Reading an antibody interface on TsaE, swap by swap

The surface this antibody covers on bacterial TsaE, a tRNA threonylcarbamoyladenosine biosynthesis protein, is mostly loops and helices, with exposed hydrophobic side chains among charged ones. Every structure and binding effect described here is inferred by computation, and none has been observed experimentally.

The target sequence: MKLKQMLFSSPEQTKNFARKVAALLKPRDIVILRGELGAGKTLFVQGLAEGLGVSDPELVRSPTFTLIHEYQGKLPLFHFDFYRLENVQEALALGLDEYFEGEGVSVIEWGNKFPTVLPERAYVIELKVISEAVREIILSPNIREKLQC

The starting antibody Fv: VH: DVQLQESGPSLVKPSQTLSLTCSVTGDSILDSGWSWIRKFPGNRLEYMGFVDYEGLLDYNPSLKSRISITRDTSKNQYYLDLNSVTTEDTATYYCANMDKPYWGQGTLVTVSA VL: DIVLTQSPATLSVTPGNSVSLSCRASQSVRKFLHWYQQKSHESPRLLIKYVSVLTSGIPSRFSGSGSGTDFTLSINSVETEDFGMYFCQQIKQIPVTFGGGTKLEIK

Predicted complex (target, then binder):
């Protein structure tokens, strides 16, 4: 039986999965991260950065204040956090097309907050807190197919 | 209504630690990010640091060896400590939520012997 | 650090006339630029986010434009309550920086 959901019991398991996802990412790919506070979204991005060969991935952290941090790996990695955006007009004002249609990969915390600014091609990865040590990972069909889950 | 209020000493001696409190009412400090900004004589504004909704900190690198920002969620307050002050740290200090139009009234701190 | 240079340092205007205030960044900040107003004895007030998005309660005579390194705040038909200091702020990268300000004063 193949499950649509995966359970991870440690931060290292979350990072290992994120490295696997990074191996599949191509220019213009977009990853929407959903999950409550403390679900491990920034830890997941650290794993993506590792998989893309970013130097010092432990320094990856939420760009809540600046909205975006940019890193260089084998592809540019654009790490967004939409938490502080107040409305869709602010999201539209950012010039997101320059990032989404460029040469890098975008990963967006709270990206489903304004779904109309996101291309339909985006992958959705949801992180749920099951218990203090356990997280559940839920994948949209398009990335699940690439991972052959 | 969200309100921010700075409190602390108005006079600090050189080499001491400047400690300020920001009290927030009308919103939870856990639901947003909060910053400290200072304004020097001559109208120059300087970002000092920020604590986000997850408790992660960003400091101005020019202050990183001297600054500490902490929060107390049970009191809905966050704090600034600036160590080893000199007269060049004389400024009006503001706490602020920089995404919304909520700044405190500001508090003038003079560093003088 | 990204340096923001505002010009002119002081701008004298008769109420009813229109003005433009310049902010130039030392490197691209793309669209990650805000504008603040500070009147005498008041805290800074956020006017415009992300170059062009007016904050709630800001009159429509204020507008912003630009991208990259060159930005403009425009005030159509200046009113007496508009006099004060204006600062640009970049939030593209840490440390977040502000411009030196433009003082808007009555002519």

Heavy-chain residues carry the prefix H:, light-chain residues carry L:, and unprefixed residues belong to the target. Numbering is sequential along each chain. At the start, the heavy chain meets the loops bearing Phe65, Tyr83 and Arg84, while the light chain lies over Leu67, Glu90 and Leu94. Each design is compared with the baseline, the best design so far.

What does H:p.Gly33Phe + H:p.Tyr53Glu do? Predicted affinity falls. The new CDR-H1 phenylalanine reaches Thr64, Phe65 and Arg84, where glycine had no steady contact. In CDR-H2, however, H:Tyr53 lay against Leu37, Thr64 and Tyr83 and hydrogen-bonded to Asp81 and Trp110. Glutamate trades all that for a salt bridge to Arg84, plausibly a poor exchange.

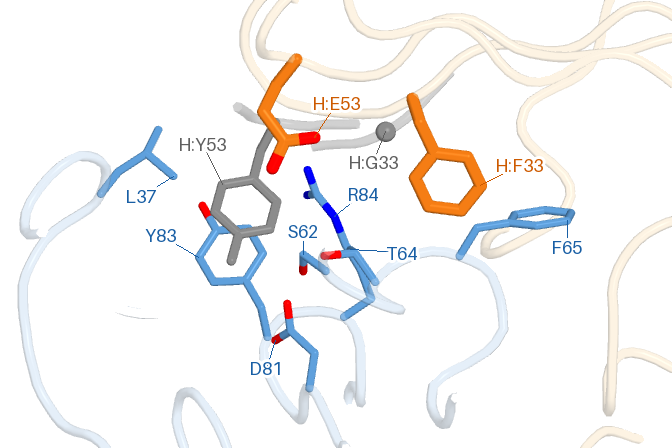
H:p.Tyr53Glu and H:p.Gly33Phe near Thr64, Phe65, Tyr83 and Arg84, with old side chains in gray, new ones in orange and target residues in blue. Here and below, any dashes link polar atoms that lie close in one sampled model; some don't hold up in repeat predictions, and the text doesn't count them.

How about H:p.Leu56Asn + L:p.Arg30Ser + L:p.Phe32Val? This design ranks worse. In CDR-L1, serine gives up the arginine's hydrogen bond and packing with Tyr99, and valine only grazes a patch where phenylalanine covered Leu67, Ile68 and Leu94. H:Asn56 loses a faint contact with Arg61. The smaller light-chain residues probably leave hydrophobic surface uncovered.

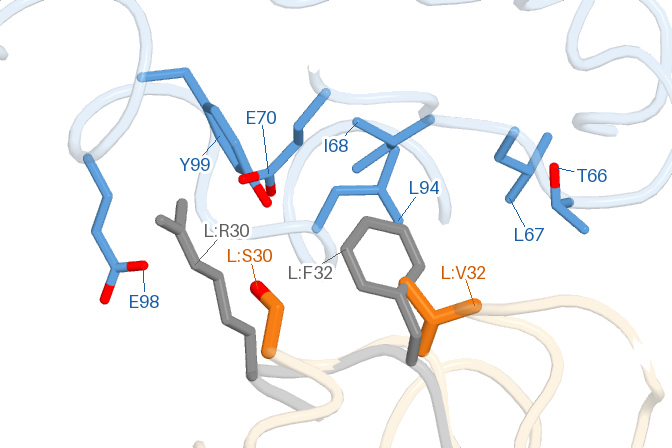
L:p.Phe32Val and L:p.Arg30Ser beside Leu67, Ile68, Leu94 and Tyr99.

What comes of H:p.Asp52Ser + H:p.Asp99His? By the model, the antibody is far less likely to bind, and it has no reliable placement on the target. In the baseline, H:Asp52 rests against Thr64 and H:Asp99, in CDR-H3, forms a salt bridge with Arg84. Histidine lacks the negative charge for that pairing, a possible cause of the drop.

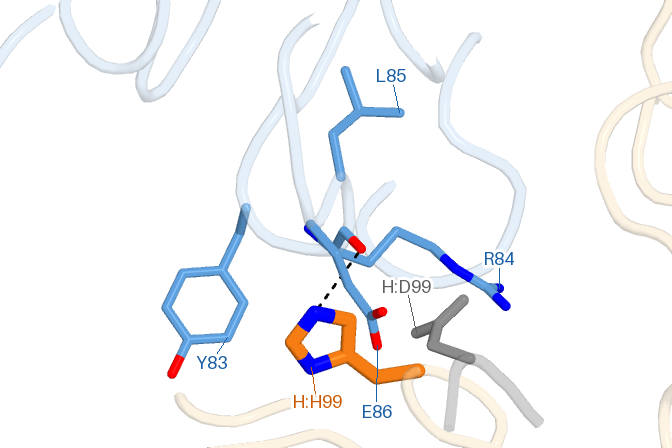
H:p.Asp99His near Tyr83, Arg84 and Glu86.

And H:p.Asp99Gln + H:p.Lys100Leu? Predicted affinity falls sharply, with the binding arrangement again uncertain. These CDR-H3 neighbors had faced opposite charges, the aspartate at Arg84 and the lysine at Glu86. Making both neutral removes that complementarity, though the cost cannot be divided between them.

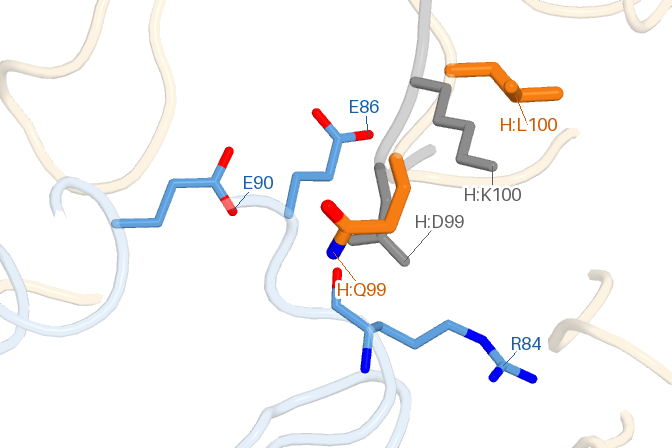
H:p.Asp99Gln and H:p.Lys100Leu near Arg84 and Glu86.

Where does H:p.Leu56Phe + L:p.Phe32Met + L:p.Val53Ile land? It ranks worse. H:Phe56 makes fuller contact with Arg61, and L:Ile53, in CDR-L2, adds Gln89 to the existing Glu90 contact. Methionine keeps Leu67 and Leu94 but lets go of Ile68, while H:Leu57 loses its backbone hydrogen bond to Arg61. These mixed changes offer no clear explanation.

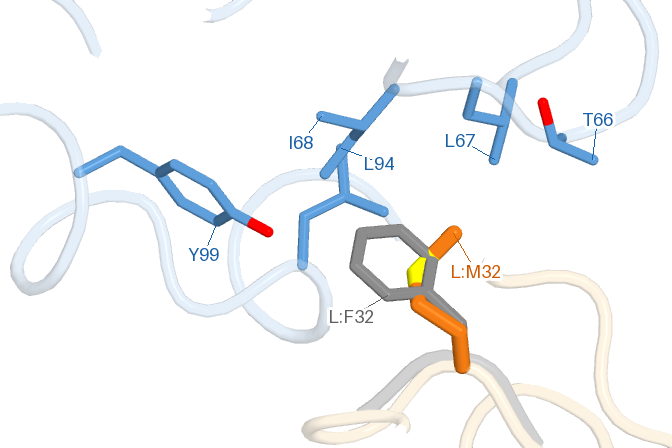
L:p.Phe32Met beside Leu67, Ile68 and Leu94.

What happens with H:p.Tyr53Asn + L:p.Val53Arg? The design ranks far worse, and the model cannot settle on a complex. Asparagine is too small to reproduce the tyrosine's spread across Leu37, Thr64 and Tyr83. Arginine might seem a good partner for Glu90, which the valine touched, but it is bulky and framework residue L:Lys49 already pairs with that acid. Either swap could be responsible.

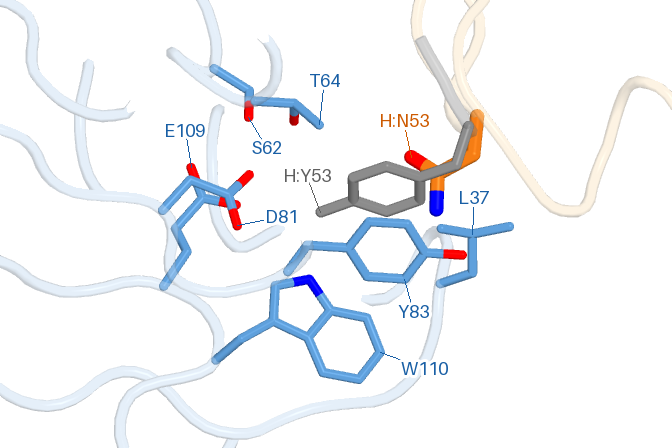
H:p.Tyr53Asn among Leu37, Thr64, Asp81, Tyr83 and Trp110.

How does H:p.Tyr53Phe + H:p.Asp58Gln compare? Predicted affinity falls a long way. Phenylalanine still meets Leu37 and Tyr83, but it loses Thr64 and has no hydroxyl to bond with Asp81 or Trp110. Glutamine drops the salt bridge to Arg61, and the backbone bond from H:Leu57 to that arginine goes too. Losing these CDR-H2 polar contacts together may be what hurts.

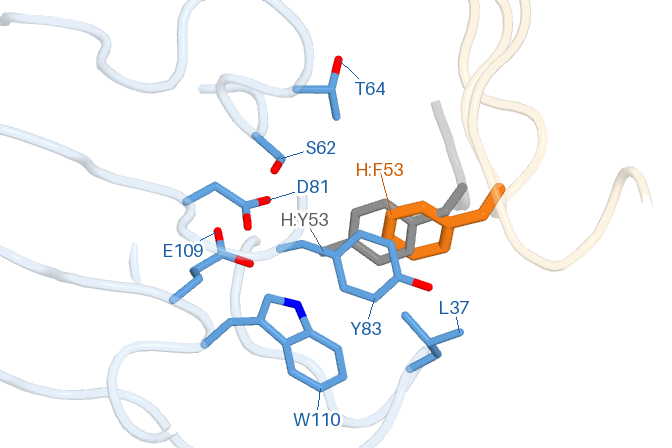
H:p.Tyr53Phe among Leu37, Asp81, Tyr83 and Trp110.

What follows from H:p.Asp31His + H:p.Phe50Ile + L:p.Lys49Arg? Binding becomes much less likely, by the model, and no dependable arrangement emerges. The original residues supplied, respectively, a backbone hydrogen bond to Tyr83, aromatic packing against Phe65 and a salt bridge to Glu90. Arginine preserves the charge but changes the shape. With no trustworthy new contacts to inspect, the cause stays open.

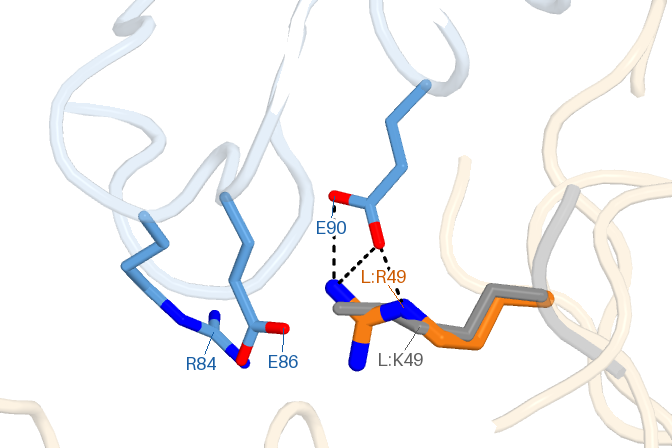
L:p.Lys49Arg near Glu86 and Glu90.

What is the effect of L:p.Tyr50Asn + L:p.Val96Thr? Predicted affinity falls steeply, leaving the antibody's position in doubt. L:Tyr50 in CDR-L2 had spanned Leu67, Leu85, Glu90 and Leu94, and L:Val96 in CDR-L3 had touched Phe65. Both replacements put small polar groups against largely greasy surface, which likely suits it poorly.

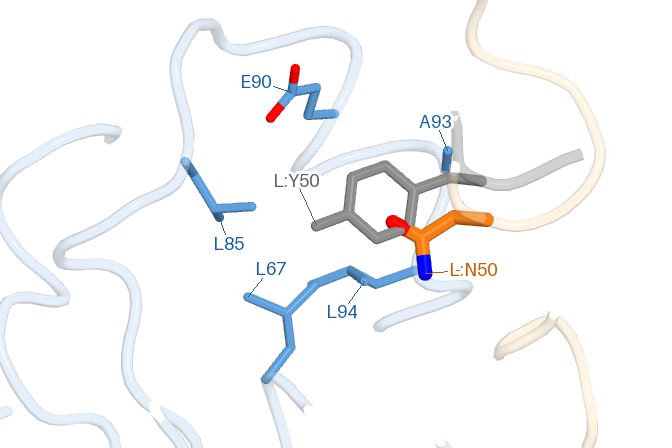
L:p.Tyr50Asn among Leu67, Leu85, Glu90 and Leu94.

How does H:p.Phe50Glu + H:p.Asp52Gln fare? It ranks about the same, so the baseline stays. Glutamate retains the Phe65 contact and adds a salt bridge to Arg84, while glutamine only brushes the Thr64 that aspartate rested on. Elsewhere H:Lys100 gains a salt bridge to Glu86, H:Asp58 loses its bridge to Arg61, and H:Tyr47 leaves Phe65. Gains and losses may simply cancel.

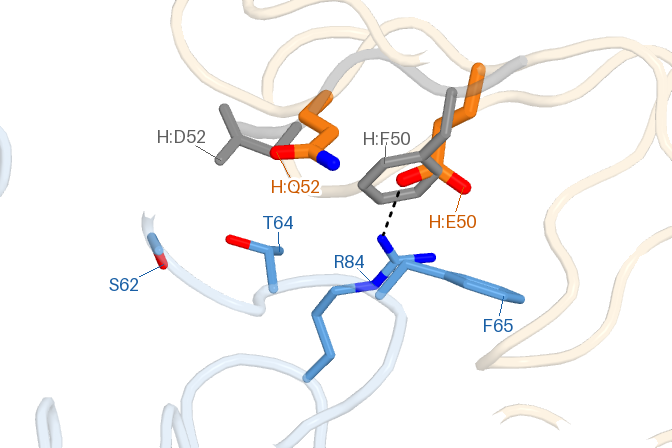
H:p.Phe50Glu and H:p.Asp52Gln near Thr64, Phe65 and Arg84.

What about H:p.Gly33Phe + L:p.Lys31Arg + L:p.Phe32Leu? Predicted affinity rises, and all three swaps enter the baseline. H:Phe33 again fills space against Thr64, Phe65 and Arg84, this time with H:Tyr53 present, although that tyrosine loses its bond to Asp81. L:Arg31 keeps the lysine's Leu94 contact and adds packing and a hydrogen bond at the Ala93 backbone. Leucine holds Leu67 and Ile68 but releases Leu94. The added packing and backbone bond plausibly outweigh the losses, though no swap earns the credit alone.

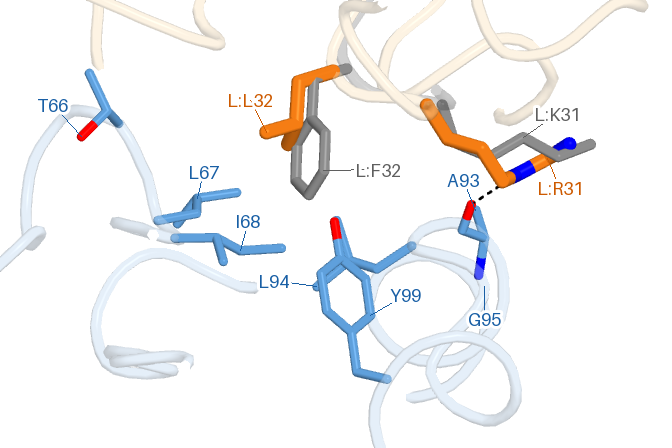
L:p.Phe32Leu and L:p.Lys31Arg beside Leu67, Ile68, Ala93 and Leu94.

On this baseline, what does H:p.Phe50Pro + H:p.Asp99Gly + L:p.Val96Leu do? The design ranks worse. Proline loses the Phe65 contact, glycine abandons Arg84 and only skims Glu86, and leucine touches Phe65 as valine did. The heavy-chain losses are the likelier explanation.

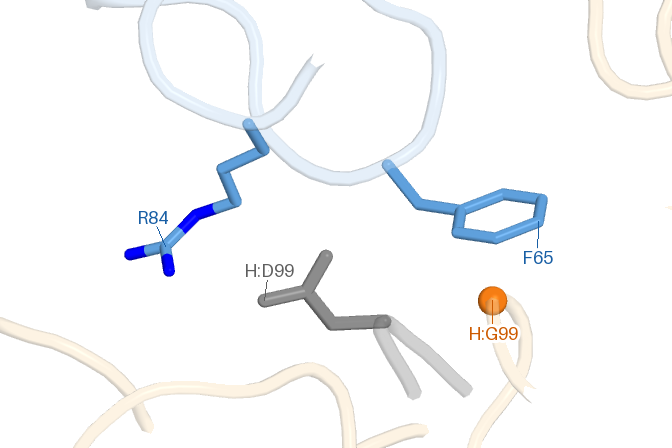
H:p.Asp99Gly near Phe65 and Arg84.

What results from H:p.Ser32Gly + L:p.Ile94Leu? The antibody is more likely to bind, by the model, and both swaps are carried forward. Glycine lightly touches Tyr83, where serine had no steady contact, and neighboring H:Asp31 gains a hydrogen bond to that tyrosine. In CDR-L3, leucine keeps Phe65 but gives up Thr66. H:Tyr53 also leaves Leu37, and L:Leu32 leaves Ile68. Glycine may let CDR-H1 settle closer, but the contacts do not fully explain the gain.

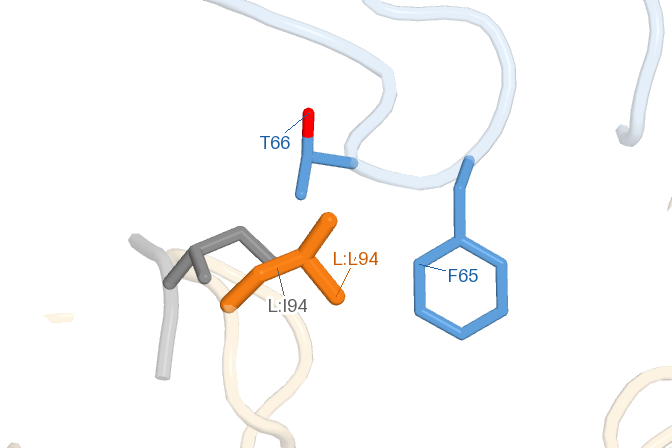
L:p.Ile94Leu beside Phe65 and Thr66.

How does H:p.Tyr53Glu + H:p.Glu54Asp + H:p.Asp99Met turn out? Predicted affinity falls. H:Glu53 pairs with Arg84 instead of lying against Thr64 and Tyr83, and the shorter H:Asp54 no longer reaches Leu37. Methionine exchanges the Arg84 salt bridge for contact with Phe65. H:Asp31 also switches from Tyr83 to Arg84, so the arginine still has acidic partners, but they apparently do not make up for what is lost.

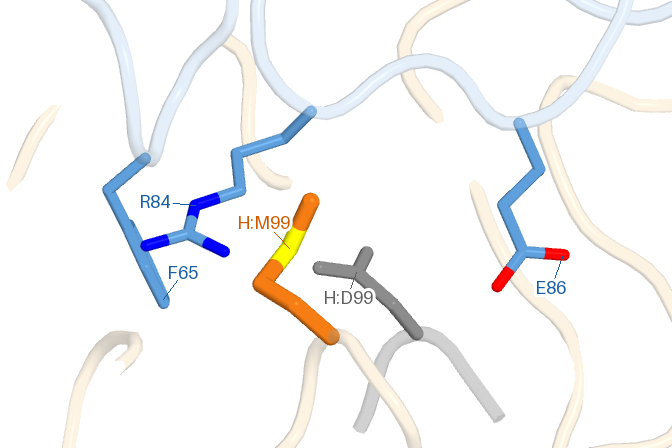
H:p.Asp99Met near Phe65, Arg84 and Glu86.

The best design overall combines H:p.Ser32Gly + H:p.Gly33Phe + L:p.Lys31Arg + L:p.Phe32Leu + L:p.Ile94Leu. It ranks better than the start, and its interface is predicted with confidence.

Its sequence: VH: DVQLQESGPSLVKPSQTLSLTCSVTGDSILDGFWSWIRKFPGNRLEYMGFVDYEGLLDYNPSLKSRISITRDTSKNQYYLDLNSVTTEDTATYYCANMDKPYWGQGTLVTVSA VL: DIVLTQSPATLSVTPGNSVSLSCRASQSVRRLLHWYQQKSHESPRLLIKYVSVLTSGIPSRFSGSGSGTDFTLSINSVETEDFGMYFCQQIKQLPVTFGGGTKLEIK

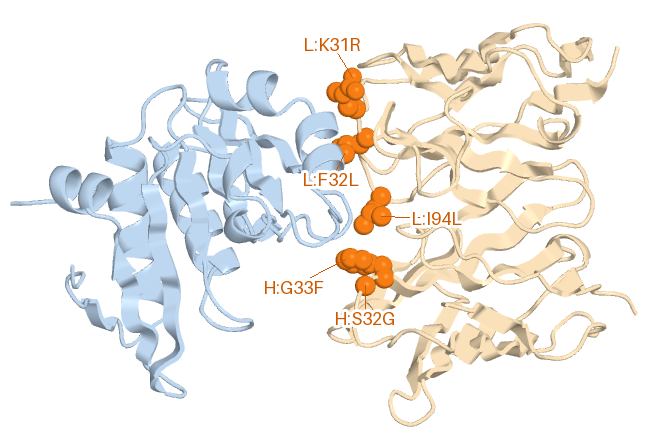
The whole final complex, with the target in pale blue, the binder in pale orange and side chains that differ from the start as orange spheres.

The predictions favor a hydrophobic collar around Phe65, built from H:Phe33, H:Phe50, H:Met98, L:Ile91, L:Leu94 and L:Val96, though H:Glu50 is tolerated alongside H:Gln52. They also favor tyrosine at H:53, against Thr64 and Tyr83, and at L:50, over the leucine-rich patch, with L:Leu32 nearby on Leu67. Around these sit matched charges: H:Asp99 with Arg84, H:Lys100 with Glu86, L:Lys49 with Glu90, and L:Arg30 with Glu70 and Glu98. L:Arg31 adds a bond to the Ala93 backbone.

By the model, the things to avoid are small polar residues over the hydrophobic patches and trading broad aromatic contact for a salt bridge. Every design that replaces H:Tyr53 or H:Asp99 ranks worse. Because swaps always come in groups, these are patterns across designs, and the effect of each residue remains an inference.